# A nanobody against the urease gamma subunit

The target was the gamma subunit of urease from Solirubrobacterales, or possibly one domain of it.

Target sequence: MQLTGRETERLLIFAAAELARRRMREGILLSHPDCVALASDVAMEAARAGRSYEEVQDSAAGIVGREQLLSGVAELLEQPLQVEATFGDGSRLVALRGLVRA

Starting nanobody: QVQLQESGGGLVQAGGSLRLSCAASGSKSDYLPITWYRQAPGKQREWVATMFYLYETIYASSVEGRFTLSRDNAKNTVYLQMNSLKPEDTAVYYCNLIRKRGDYWGQGTQVTVSS

Predicted starting complex, target first:
Amino acid sequence: MQLTGRETERLLIFAAAELARRRMREGILLSHPDCVALASDVAMEAARAGRSYEEVQDSAAGIVGREQLLSGVAELLEQPLQVEATFGDGSRLVALRGLVRA
Amino acid sequence: QVQLQESGGGLVQAGGSLRLSCAASGSKSDYLPITWYRQAPGKQREWVATMFYLYETIYASSVEGRFTLSRDNAKNTVYLQMNSLKPEDTAVYYCNLIRKRGDYWGQGTQVTVSS
């Protein structure tokens, strides 16, 4: 299998997001990297599916609840998460905000 | 903006089924995550399930295999099918979404499961 560095990174994000989803199902509290992987995976797929920039930004809103997070993680997620996502006409940086449900 | 209305709750015997609805009005919301929570009297709010973009769904282990999320985009409605209900499922069920800086909740629908 011959993949570019970006294709390899995308697969690693997917795998990390799958671990995060498993942790959510089992009630294991999420770390900051778990949340980053999950939000990145969702946003990247929304862009790949042809959603607008604004819809992609919204696709990760409220993706985790505060009760699902390790101590301190909700505060780290107050800063916007920058994700490079592929749209129909090329890649763009998307700022994801509001990841945590109260 | 977005307004949410839950419906479909009621009284049911253990082992029974109910289907809850979360109807969204206002702007289109099919790309937004939708979450169900439940809260029994005197207890903290408990996460039940989330539907992510492109219909990926994640359930709490306590309900996995018994509860199923689905979506009707024409009606802008998310459904929570609850099968094999147990007395422990008794709670007020809420749907929730976040859009931009808004945190939107419905009023809740009561589910009571008698033994």

The site combined helical surface, including target M24, R25, V42, E45 and D58, with loops carrying target R51, A61 to I63, and R101. Numbering is sequential along each chain and follows no antibody scheme.

All structures and binding changes here came from computation, not from bench measurements. Each step made substitutions in the baseline, the best nanobody up to that point.

## The CDRs facing the target's arginines

The first step paired D30L in CDR1 with K100Y in CDR3. Binder D30 had formed a salt bridge with target R51, while binder K100 only grazed target E54 and D58. Relative to the starting baseline, the pair made the nanobody a poorer predicted binder. The complex could not be placed reliably. Losing the salt bridge was a plausible cause, though the two substitutions could not be separated.

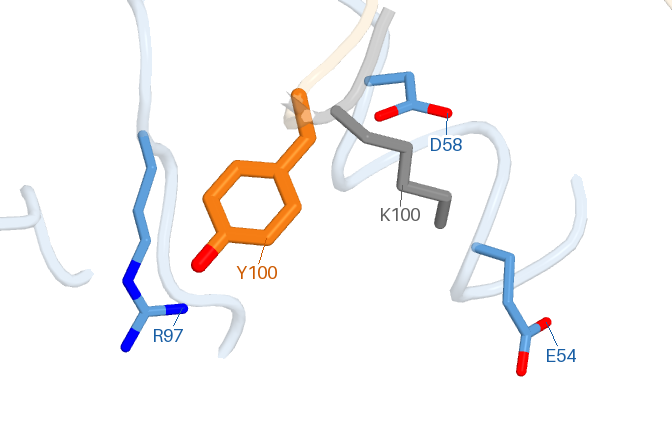
K100Y with target E54, D58 and R97, showing the old side chain in gray, the new one in orange and target residues in blue. Each close-up shows one of several predicted models, with close polar atoms joined by dashes; a bond that most other predictions lack is treated as absent in the text.

Next came T35D, at a CDR1 threonine that packed against target R101 and hydrogen-bonded to it. For predicted binding, this was strongly detrimental, and no trustworthy arrangement emerged. Aspartate looks like a natural partner for arginine, but a carboxylate is costly to bury and may not have reproduced threonine's fit.

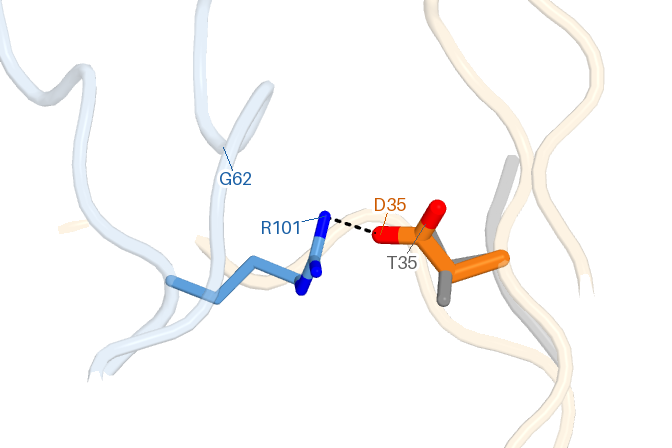
T35D with target G62 and R101.

Y53R replaced a CDR2 tyrosine that lay against target E45, A46, A49 and R51, hydrogen-bonding to the last. Compared with the baseline, it produced much looser predicted binding. Again the docking was uncertain. A positive charge probably sat badly beside two alanines and another arginine.

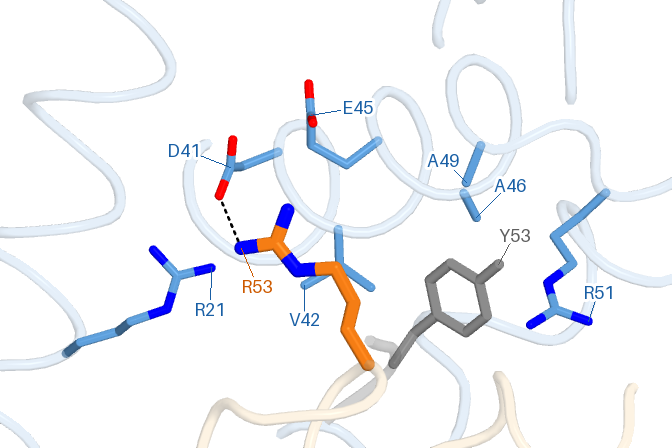
Y53R with target residues including E45, A46, A49 and R51.

The following step combined Y53W, at that same tyrosine, with F52L, whose phenylalanine rested on target M24 and I63. In a word, the prediction was worse. Binder W53 kept the tyrosine's packing partners but lacked its hydrogen bond, and binder L52 reached target I63 but not M24. Either loss could have mattered.

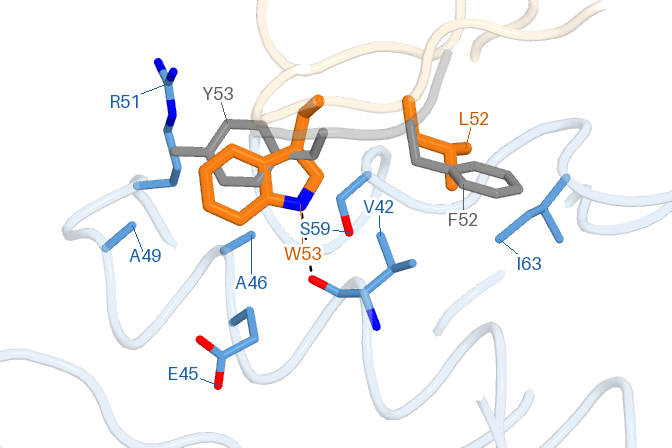
Y53W and F52L with target residues including E45, A46, R51 and I63.

Y53R was then tried with E56F. Binder E56 had packed and formed a salt bridge with target R21, while lying near the like charges of target E18 and D41. With both applied, predicted binding was greatly reduced, and the complex had no dependable geometry. Y53R alone had done as much, so this said little about phenylalanine at binder position 56.

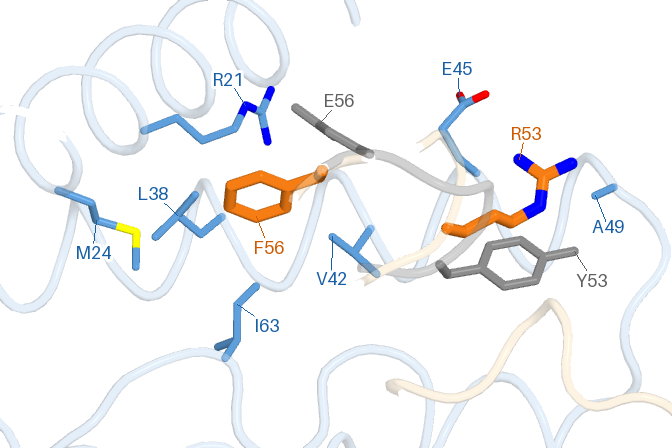
Y53R and E56F with target residues including R21, M24, V42 and E45.

Y55T shortened a CDR2 residue that had no consistent contact with the target. It made the nanobody a better predicted binder and became the baseline. The threonine had no steady partner either, but binder P33 gained packing on target A60 and A61. The effect was presumably indirect, with the smaller side chain letting the loops settle differently.

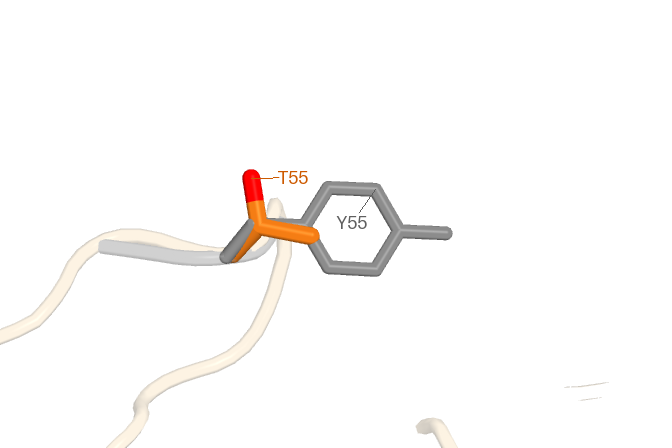
Y55T, with no target residue near enough to draw.

T35Q lengthened the threonine that packed and hydrogen-bonded with target R101. The modelled effect on binding was severely detrimental. Glutamine still leaned on the arginine but made no hydrogen bond to it. Binder Y37 also lost its hydrogen bond and packing with target E67, and binder P33 left target A60. Together with T35D, this suggested that the position needed threonine's compact shape and hydroxyl, and that polarity alone was insufficient.

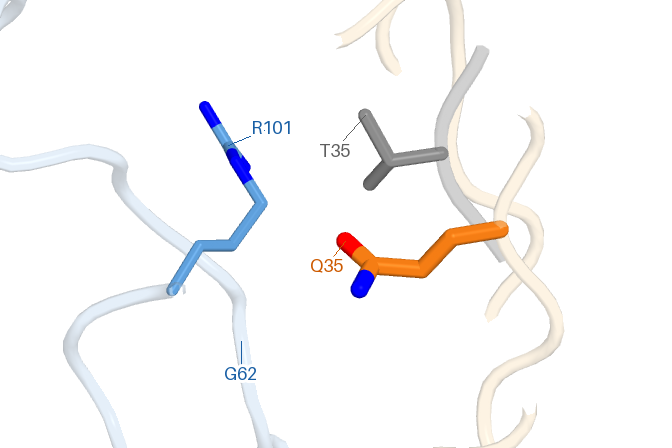
T35Q with target G62 and R101.

## CDR1 and CDR2 across the helices

Another step joined Y53R to I58L. Binder Y53 now touched target A46, A49 and R51, and binder I58 lay on target R21 and R25. The pair produced far looser computed binding. Binder R53 found a salt bridge with target D41 and packed on V42 and E45, but it approached the like charge of target R21 and abandoned R51. Binder L58 added target M24. Given its earlier showing, the arginine was the likelier culprit despite its salt bridge.

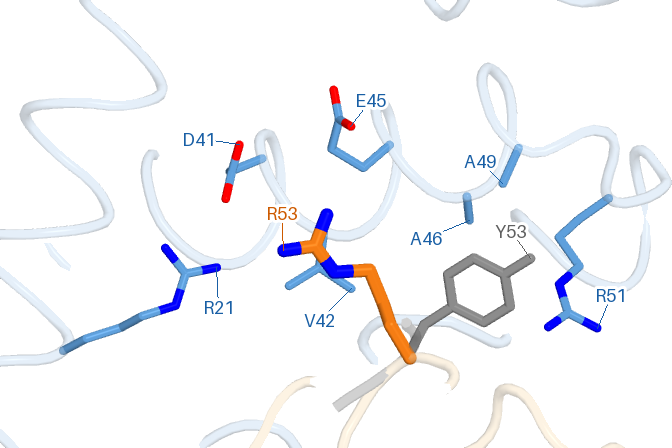
Y53R with target residues including R21, D41, V42 and E45.

F52D and I98R put charges at two hydrophobic positions. Binder F52 had been packing on target L38, V42 and I63, and binder I98, in CDR3, on target A61, G62 and R101. The short verdict on predicted binding was much worse, with no credible complex. An aspartate against a greasy patch and an arginine against another arginine were both plausible liabilities.

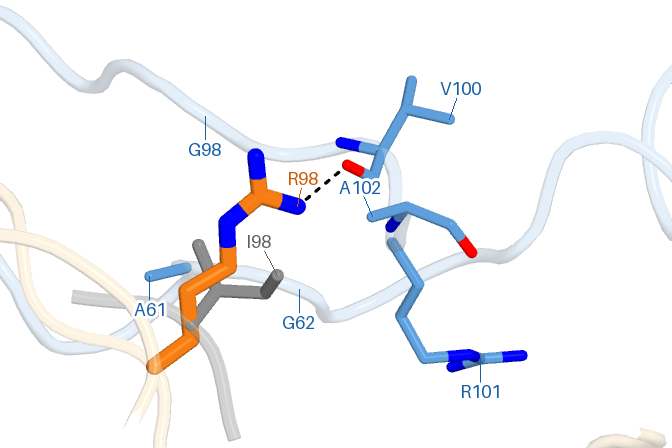
I98R with target residues including A61, G62 and R101.

Y31L removed a CDR1 ring that packed on target E55 and D58. With it applied, expected binding was reduced. Leucine found no lasting contact, and the losses spread: binder L32 left target D58, binder P33 left target A60, and binder T35 lost its hydrogen bond to target R101. Binder R71 also came near the like charge of target R51. Leucine probably lacked the reach and polar tip to hold this acidic edge.

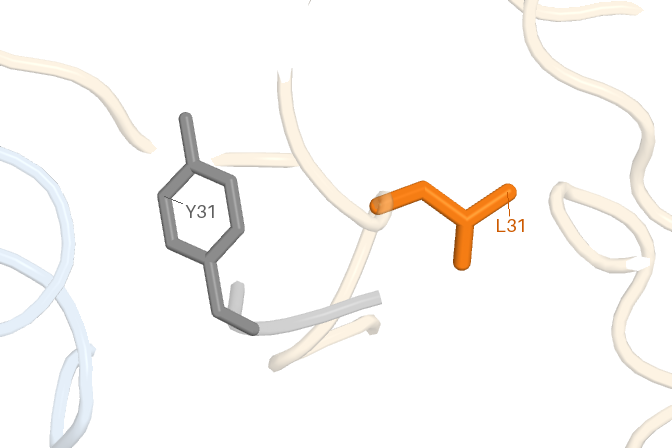
Y31L, with the old binder laid onto the new pose and no target residue close enough to show.

P33V exchanged a CDR1 proline that sat on target S59, A60 and A61. Relative to the baseline, it gave a far better predicted binder and was carried forward. The valine only brushed target A61 and G62, so direct contacts did not explain the gain. Replacing proline frees the backbone and restores an amide hydrogen, which may have let CDR1 and its neighbours seat better.

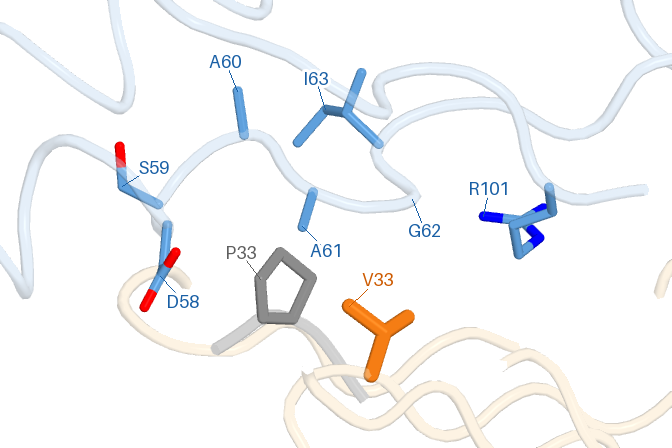
P33V with target residues including S59, A60, A61 and G62.

T55L altered the threonine introduced earlier, which by now packed on target V42. For modelled binding, it was strongly detrimental. Leucine made no stable contact, and binder W47 lost its packing on target Q68. Since both tyrosine and leucine fared worse than threonine, CDR2 seemed to prefer a small, branched residue here.

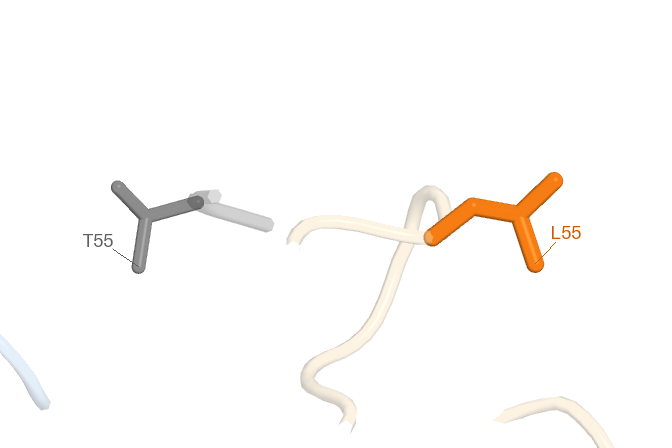
T55L, with the old binder laid onto the new pose and no target residue within drawing range.

L32W and L54Q replaced two leucines, the first touching target D58 and the second target A46 and R51. Together they produced much looser predicted binding. Binder W32 had no regular partner, while binder Q54 packed and hydrogen-bonded with target R51 but gave up A46. The new hydrogen bond apparently did not offset the lost packing, though neither substitution was tested alone.

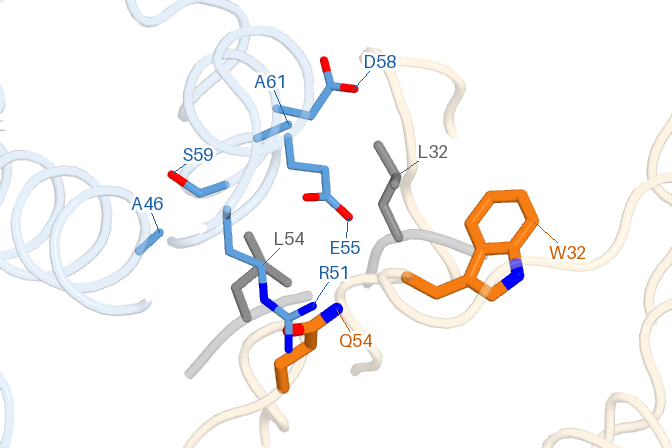
L54Q and L32W with target residues including A46, R51 and D58.

Y53P came with I58V. In this baseline, binder Y53 merely skimmed target E55 and S59, and binder I58 packed on target R21, M24 and R25. In a word, the prediction was better, and both substitutions were kept. Binder P53 packed on target V42, binder V58 retained all the isoleucine's partners, and binder E64 gained contact with target R25. The tyrosine had already left its original patch, so a compact proline may have suited the rearranged loop, although the credit could not be divided.

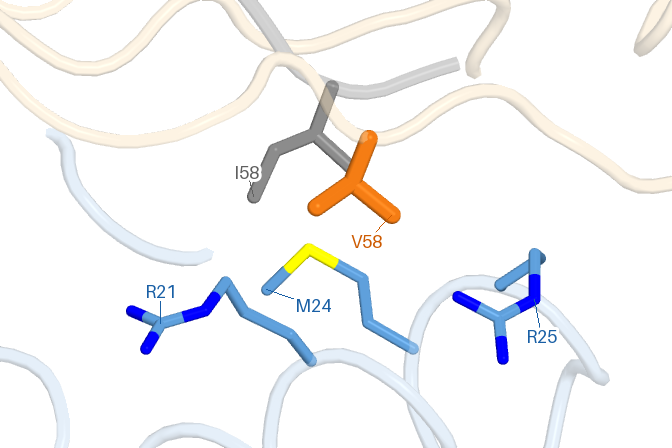
I58V with target R21, M24 and R25.

## CDR3 and the rim of the site

L54V was combined with D103E. Binder L54 now rested on target E45, and binder D103, in CDR3, scarcely reached target A102. With both applied, predicted binding was enhanced, and this became the baseline. Binder V54 stayed on target E45, while binder E103 packed on target R101 and hydrogen-bonded to the backbone of A102.

Elsewhere, binder D30, Y31 and P53 gained contacts with target R51, D58 and S59, respectively, although binder F52 left target R21 and M24, and binder V58 also left M24. Glutamate's extra reach was an attractive explanation, but the valine may have contributed.

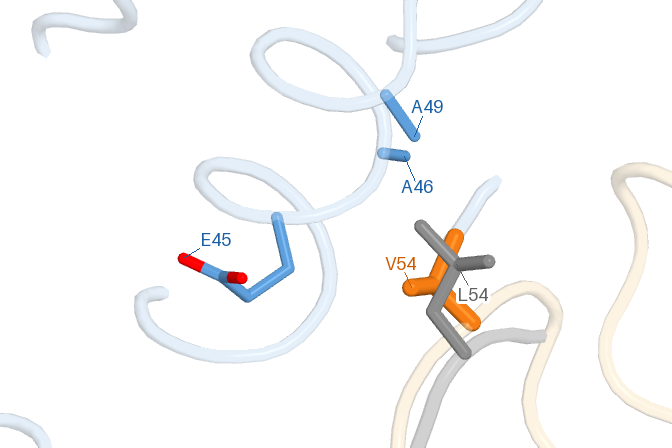
L54V with target E45, A46 and A49.

L32W was next paired with V58S. Binder L32 had packed on target D58, and binder V58 on target R21 and R25. The pair made the nanobody a much poorer predicted binder. Tryptophan again found no steady contact, and serine hardly touched target R21, M24 or R25. Binder W47 also left target R25, and binder Y31 moved from target D58 to A46. A new salt bridge from binder R99 to target D58 did not compensate. Lost nonpolar packing at either position could have been responsible.

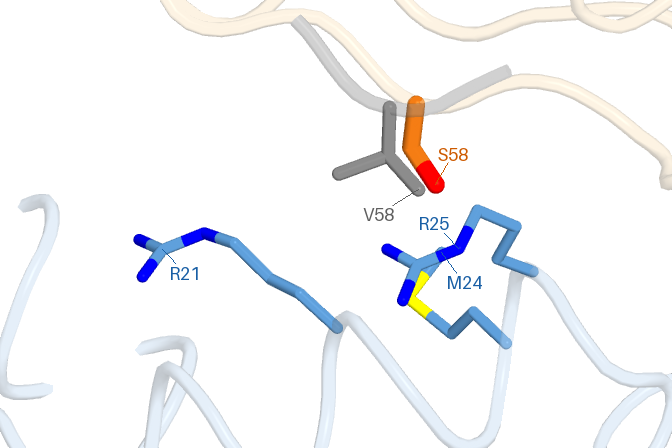
V58S with target R21, M24 and R25.

Y31R replaced the tyrosine, which now lay against target R51, E55 and D58. For predicted binding, it was about neutral, and the baseline stood. Arginine packed on target R51 and E55 and formed a salt bridge with E55, but brought like charge near R51. Binder D30 lost its salt bridge with target R51, and binder L32 and P53 lost packing. Gains and losses probably cancelled.

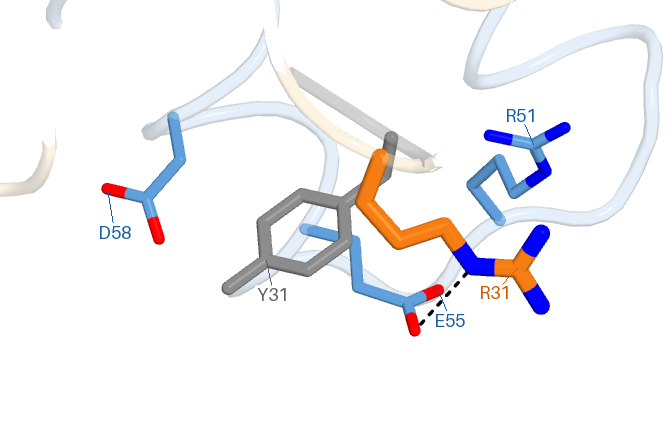
Y31R with target R51, E55 and D58.

## What the target wants

The best design carried P33V, Y53P, L54V, Y55T, I58V and D103E. It was predicted to bind far better than the start, with a confidently modelled interface.

Best design: QVQLQESGGGLVQAGGSLRLSCAASGSKSDYLVITWYRQAPGKQREWVATMFPVTETVYASSVEGRFTLSRDNAKNTVYLQMNSLKPEDTAVYYCNLIRKRGEYWGQGTQVTVSS

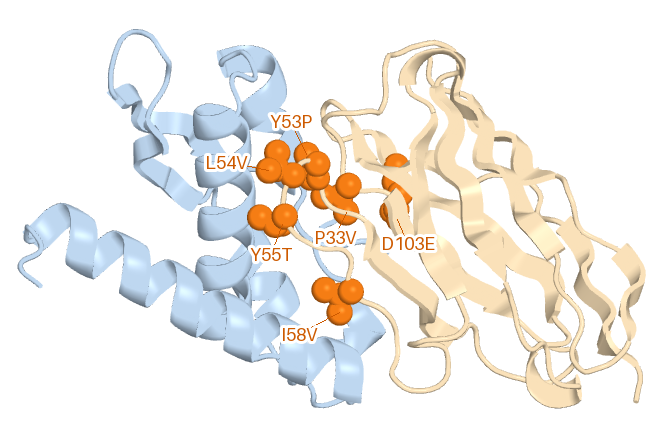
The final complex, with the target in pale blue, the binder in pale orange and side chains that differ from the start as orange spheres.

The predictions favored a close fit around target R101, with binder T35 and Y37 hydrogen-bonding to it and binder I98 and E103 packing against it. Threonine at binder position 35 outperformed both alternatives. In CDR1, they favored valine over proline at 33, where it finally packed on target A60, G62 and I63. At binder position 31, a long side chain with a polar end, tyrosine or arginine, suited the surface around target E55. Binder D30 on target R51 and binder L32 on target D58 looked worth keeping, though each was changed only in pairs.

In CDR2, the preferred design placed binder F52 on target L38, V42 and I63, followed by compact residues: P53, V54 and T55. Binder V58 and W47 offered nonpolar surface to the target helix bearing R21, M24 and R25. Of these CDR2 choices, only threonine at 55 was isolated as a gain.

The predictions argued against arginine at binder position 53, leucine at 31, and leucine or tyrosine at 55. With less certainty, they disfavored tryptophan at 32, serine at 58, and charges at 52 or 98. On this heavily charged surface, a new salt bridge did not by itself improve predicted binding, and the favored substitutions mostly adjusted size and loop shape.